# Shaping a nanobody interface against an acyl-CoA thioesterase

The target is an acyl-CoA thioesterase from Planctomycetota.

Target sequence: MPESESPIERPKCSLTIRVRYVECDPMGYLHHSNYLPYFEMGRTELLRQSGANYRDLEEQGFFFVVAKIAVNFRRPARYDDPLELITRITRQTHVRIDHAYELYHQESRLLLATAETTIACVDHQGKITAIPESLGAKRI

Starting nanobody, numbered sequentially rather than by an antibody scheme: EVKLVESGGGLVQPGGSLRLSCAASGSISSFRLIGWYRQTPGKQRDLVADIMRDGNTYYGDSVKGRFTISRDNTKNTVYLQMNSLKPEDTAVYYCYGLLGPDDEYWGQGTQVTVSS

Structure prediction before any mutation:
Amino acid sequence: MPESESPIERPKCSLTIRVRYVECDPMGYLHHSNYLPYFEMGRTELLRQSGANYRDLEEQGFFFVVAKIAVNFRRPARYDDPLELITRITRQTHVRIDHAYELYHQESRLLLATAETTIACVDHQGKITAIPESLGAKRI
Amino acid sequence: EVKLVESGGGLVQPGGSLRLSCAASGSISSFRLIGWYRQTPGKQRDLVADIMRDGNTYYGDSVKGRFTISRDNTKNTVYLQMNSLKPEDTAVYYCYGLLGPDDEYWGQGTQVTVSS
């Protein structure tokens, strides 16, 4: 299909993040669990830039839950490092969205981590439900 | 001290191939990751490819499918096979290695020029 084959039409966003002291282990390195909030910030901002937000979708009865996370830790990040997080959608079905993430040290441009997530759209009861047409048709 | 020394750069025509080598003075199997960055004057450096201790590889989008990184632990050398070279690949190529969390090493760089 043309849309899935087009390499230049995929939305992405960039966030600048400064690693905070509370997010680090005793050696001053960003704790592996604290990468996940960064990825969440990335996909949240990507959705906001498309003109939507999760809060409004939740008020409409659409919730997104994480079904899968994979992280490849390449280089550590340290307290006070300025980071750039690139988030993009890699695939979307009528019920799921896949995102990819690349986390760079902002100044040196060293790639610190890569990641992938799958989120699924559910209703109040946690039952899989279709992503709203307004989101699926335009925001991919 | 650990040193990384690149070789194999040079002048090549578009569509040609080069193989870069990065020789380490210590055991290359000790690096968490080792690989290649490139830089043209006035631009930020660009991750080309790297290989982790477990063999996992990463390639930048602009070189994927054309470049191949490999490692020979017995020769303490990492190789970058560059095929189908384009003028846009012209840059200084630096070997980069990470031994520990704060223990990073850079080579001196080798010039690759793809002219025409």

Every structure and every effect on binding described here comes from computation, not from experiment.

## CDR1 and CDR2 around the target's Arg74

Leu33Tyr, in the binder's CDR1, ranks worse than the starting design, which remains the parent sequence. Leu33 rests against the target's Arg74, whose long side chain offers a nonpolar stem as well as a charged tip. A tyrosine ring may be too bulky here, but the variant has no reliable modelled pose in which to check.

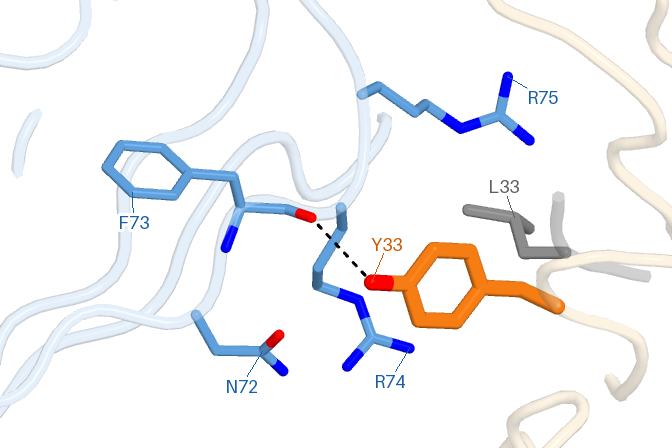
Leu33Tyr beside target Asn72, Phe73, Arg74 and Arg75, with the old side chain gray, the new one orange and target residues blue. Dashes in these pictures mark polar contacts in a single prediction; some don't hold up in repeat predictions, and the text doesn't count them.

In CDR2, Tyr58Met also ranks worse and is dropped. Tyr58 lies against the target's Arg74 and Leu111 and hydrogen-bonds to its Glu102. The placement of methionine is uncertain, but it has neither the flat ring nor the hydroxyl, and this variant cannot tell us which loss matters.

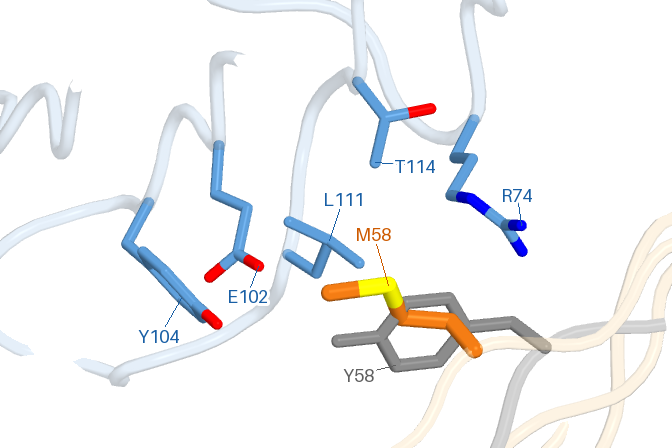
Tyr58Met among target Arg74, Glu102, Tyr104, Leu111 and Thr114.

## Contacts spanning the target's Arg74, Arg75 and Leu110

The pair Tyr58Leu/Tyr96Arg ranks far worse, leaving the parent sequence unchanged. Besides removing the ring at 58, it replaces CDR3's Tyr96, which hydrogen-bonds to the target's Arg75 and covers its Leu110. A new arginine could be repelled by Arg75, but with two mutations and no dependable structure, the blame cannot be divided.

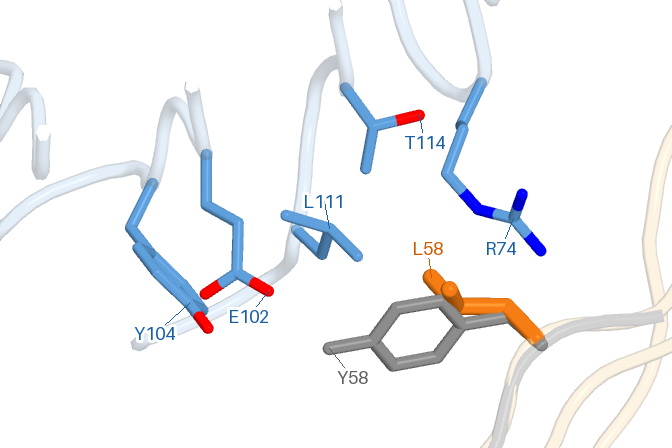
Tyr58Leu, overlaid on the parent's pose, near target Arg74, Glu102 and Leu111.

Leu33Ile/Glu104Asp ranks far worse too and is discarded. In the parent, Leu33 contacts the target's Arg74, while CDR3's Glu104 only grazes its Leu110. Both mutations look conservative: one moves a branch point, and the other shortens an acid by one carbon. The variant cannot be placed with confidence, so contacts offer no explanation.

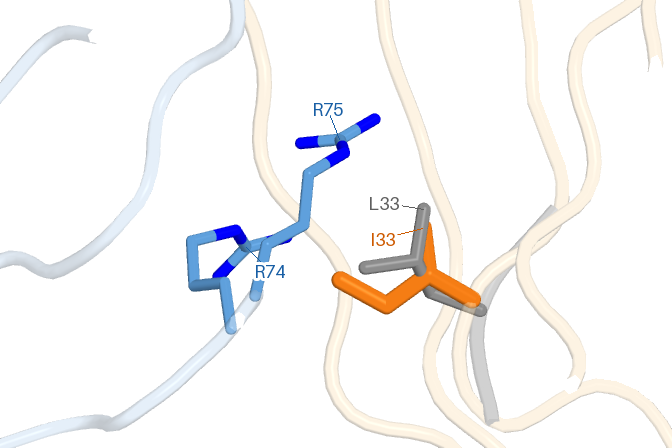
Leu33Ile from the double variant, overlaid on the parent's pose beside target Arg74 and Arg75.

Leu33Ile alone ranks better and becomes the parent sequence. Isoleucine meets the target's Arg74 just as leucine does, so the gain may reflect a subtle difference in fit. This variant differs from the previous one only at binder position 104, which points to Glu104Asp as the harmful half of that pair.

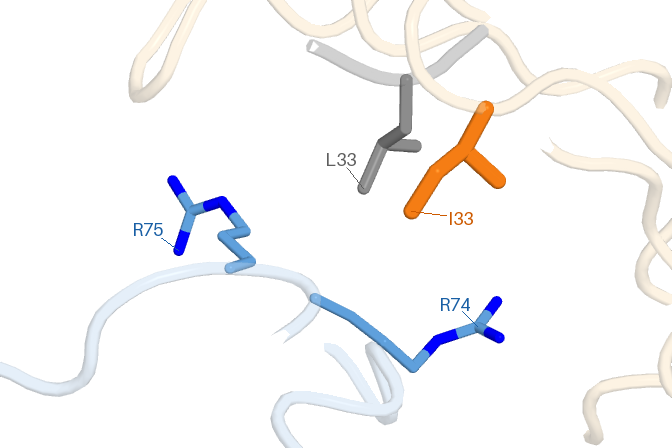
Leu33Ile next to target Arg74 and Arg75.

With Glu104Lys, the design ranks far worse, so glutamate stays. In the new parent, Glu104 forms a salt bridge with the target's Arg75. No trustworthy pose emerges for lysine, but it would turn that attraction into repulsion. Together with the aspartate result, this suggests that the position needs both negative charge and enough reach.

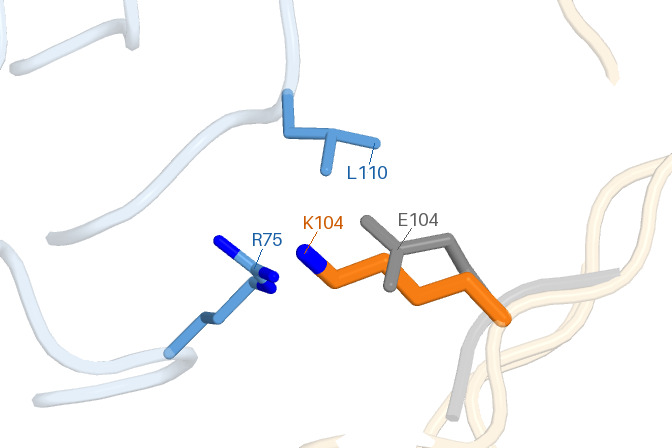
Glu104Lys, superimposed on the parent's pose, with target Arg75 and Leu110.

## The target's Glu102 and Leu111 patch

Tyr58Phe ranks better and is carried forward. In the parent, the tyrosine hydrogen-bonds to the target's Glu102 and Tyr104 while lying against Glu102 and Leu111. Phenylalanine gives up both bonds, keeps the packing and also reaches the target's Thr114. The ring therefore seems to be the useful part. A hydroxyl must shed water to enter an interface, and its new hydrogen bonds do not always repay that cost.

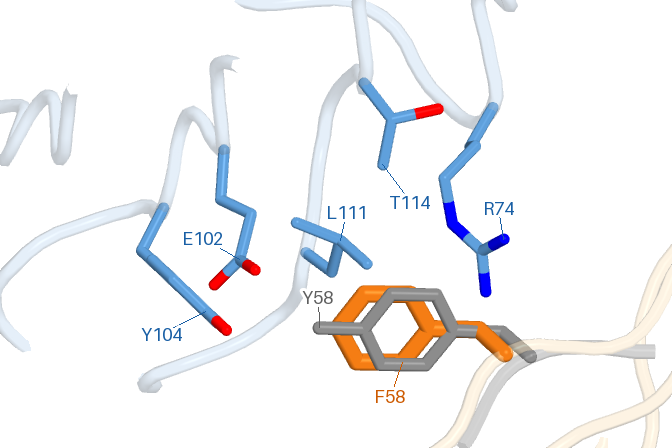
Tyr58Phe facing target Glu102, Tyr104, Leu111 and Thr114.

## Along the target's arginine-rich loop

Asp50Asn/Leu98Phe ranks far worse, and neither mutation is kept. In the parent, CDR2's Asp50 makes a salt bridge with the target's Arg74, and CDR3's Leu98 leans on the neighbouring Arg75. Asparagine removes the charge, while phenylalanine adds bulk. Either could be responsible, and the variant's binding geometry is too uncertain to decide.

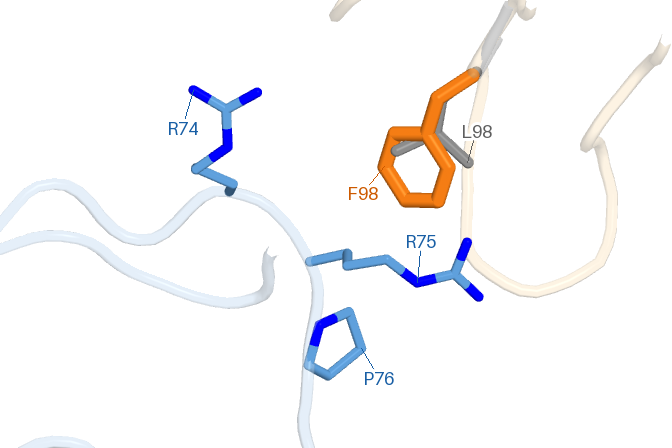
Leu98Phe, placed on the parent's pose, alongside target Arg74, Arg75 and Pro76.

Ile34Val/Leu98Ile ranks better, and both mutations join the parent sequence. CDR1 position 34 has no persistent target contact before or after. At 98, packing against the target's Arg75 gives way to light contact with Arg75 and Leu110.

The new interactions appear elsewhere in the binder: Tyr37 settles against the target's Arg109, Arg45 hydrogen-bonds to the backbone of target Ser108, and the Asp103 backbone bonds to target Arg75. Meanwhile, binder Trp106 loses its packing with target Leu110. The mutations may let the nanobody seat itself differently, though neither can be credited alone.

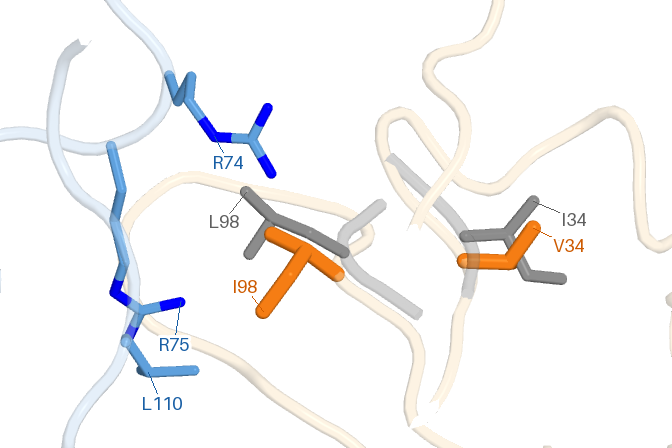
Ile34Val/Leu98Ile with target Arg74, Arg75 and Leu110.

The reversion Ile33Leu ranks worse, so Ile33 is retained. Either residue touches the target's Arg74. With leucine, binder Tyr37 bonds to the backbone of target Leu111 and binder Trp106 returns to target Leu110, but the binder's Pro101 loses its backbone hydrogen bond to target Arg75. Isoleucine is now preferred in two backgrounds, perhaps because branching close to the backbone gives a better fit beside Arg74.

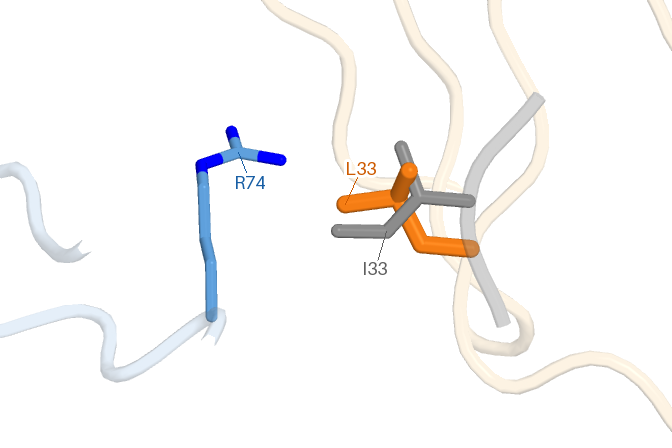
Ile33Leu against target Arg74.

## Around the target's Leu110 and Leu111

Phe58Leu ranks far worse and is set aside. Of the ring's three target partners, Glu102, Leu111 and Thr114, leucine keeps only Leu111. The binder's framework also loses contacts: Tyr37 and Arg45 no longer pack against target Arg109, and Gln44 loses its bond to the backbone of target Gln106. New contacts, including a bond from binder Arg32 to the backbone of target Phe73, apparently do not compensate. Being hydrophobic seems insufficient at 58.

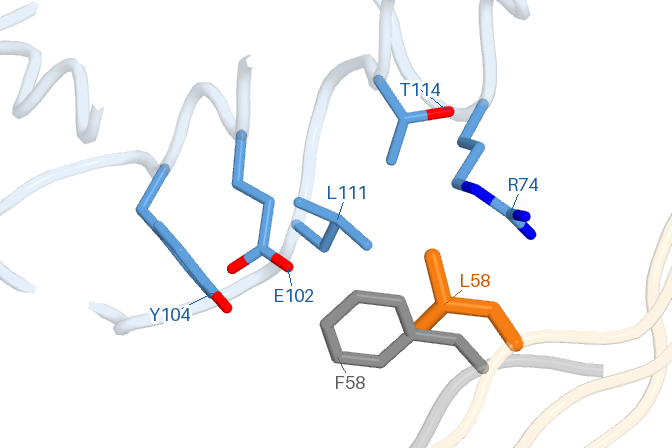
Phe58Leu near target Glu102, Leu111 and Thr114.

The variant Tyr96Gln likewise ranks far worse, and the parent keeps its tyrosine. Glutamine gains a hydrogen bond to the target's Arg75 but gives up packing against its Leu110. Although some contacts form elsewhere, binder Tyr37 loses both its bond and its packing with target Arg109, and binder Gln44 again lets go of target Gln106. A broad ring over Leu110 appears to be worth more than one added polar contact.

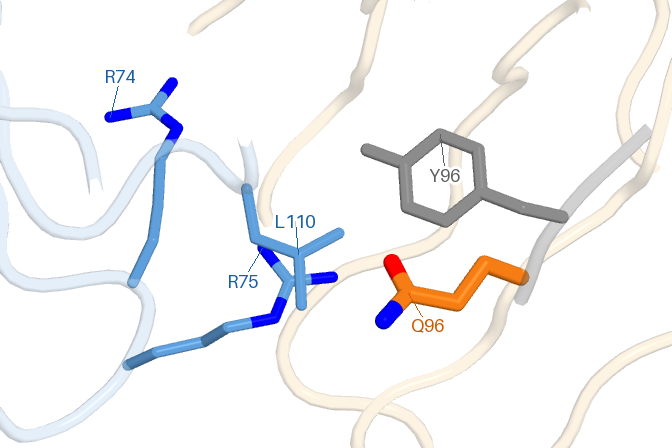
Tyr96Gln with target Arg74, Arg75 and Leu110.

## The CDR3 tip and the CDR2 flank

Pro101Gln, in CDR3, ranks about the same and is not adopted. Proline touches the target's Pro76 and bonds through its backbone to target Arg75. Glutamine loses that bond but contacts the target's Tyr29 as well as Pro76, while binder Ile98 gains packing against Arg75. The exchanges plausibly cancel.

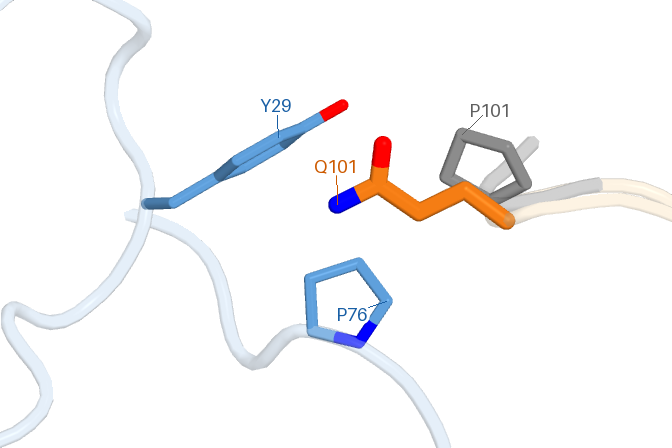
Pro101Gln beside target Tyr29 and Pro76.

Phe58Met ranks worse, so phenylalanine remains. Methionine keeps contact with the target's Glu102 and Leu111 but misses Thr114. The framework contacts lost with leucine disappear here too, despite gains such as a hydrogen bond from binder Asp102 to target Tyr29. The penalty is milder than for leucine, possibly because the longer, flexible chain covers more of the ring's footprint.

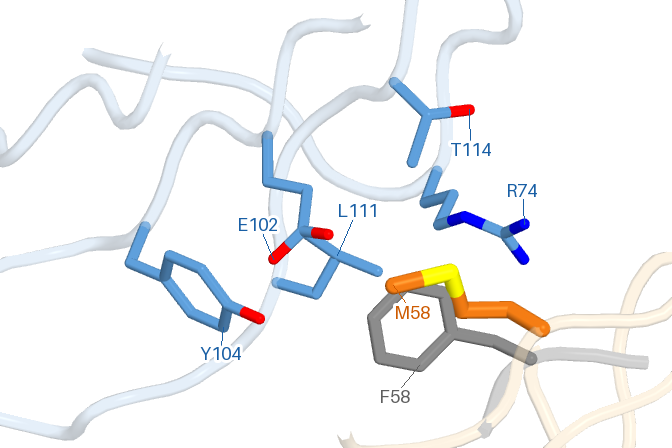
Phe58Met among target Glu102, Leu111 and Thr114.

Gly100Glu/Asp103Glu leaves the ranking essentially unchanged, and the parent sequence stands. In the parent's CDR3, Gly100 just brushes the target's Arg75 and the Asp103 backbone bonds to it. Neither new glutamate makes a lasting target contact, and binder Pro101 loses its hold on target Arg75 and Pro76. In return, binder Asp102 forms a salt bridge with Arg75 and binder Trp106 meets target Leu110. Extra negative charge near a basic loop thus brings no automatic gain.

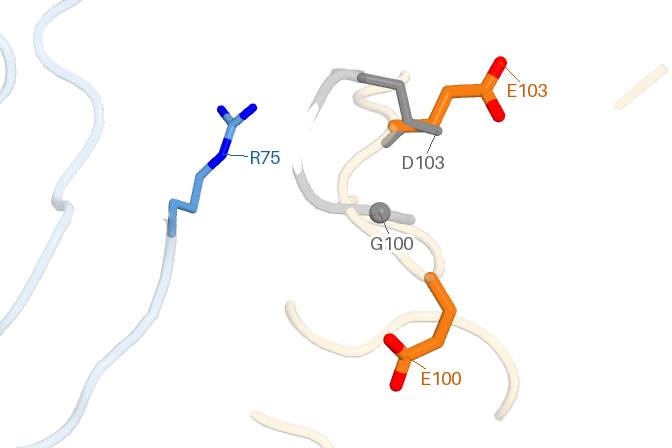
Gly100Glu/Asp103Glu near target Arg75.

## The whole interface

The best design carries Leu33Ile/Ile34Val/Tyr58Phe/Leu98Ile. It ranks far better than the starting nanobody, although its interface is predicted with only moderate confidence.

Final sequence: EVKLVESGGGLVQPGGSLRLSCAASGSISSFRIVGWYRQTPGKQRDLVADIMRDGNTFYGDSVKGRFTISRDNTKNTVYLQMNSLKPEDTAVYYCYGILGPDDEYWGQGTQVTVSS

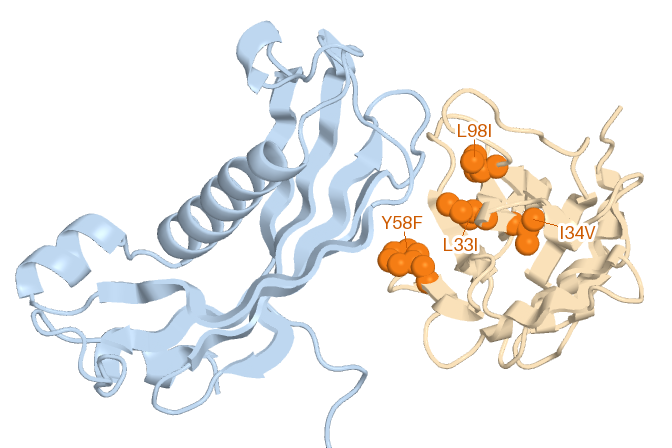
The final complex, with the target pale blue, the binder pale orange and side chains that differ from the start as orange spheres.

The predictions favor a binder that meets the target's arginine-rich loop with well-placed acids: Asp50 for target Arg74, Glu104 for target Arg75 and Asp102 for target Arg78. The evidence is strongest for Glu104, since Asp50 is changed only in a pair and Asp102 is untested. Beside these, the binder does better with isoleucine at 33 and with Val34 and Ile98 taken together.

On the neighbouring surface, the predictions favor aromatic rings: phenylalanine at binder position 58, across the target's Glu102, Leu111 and Thr114, and tyrosine at 96, against its Leu110. The binder's framework residues Tyr37, Gln44, Arg45 and Leu47, none of them varied, complete the modelled grip on the target loop from Gln106 to Leu111.

The changes to avoid, by these predictions, are replacing the ring at 58 or 96 with a non-aromatic side chain, putting tyrosine at 33, and shortening the acid or reversing the charge at 104. Binder positions 100, 101 and 103 tolerate the substitutions tried but gain nothing from them.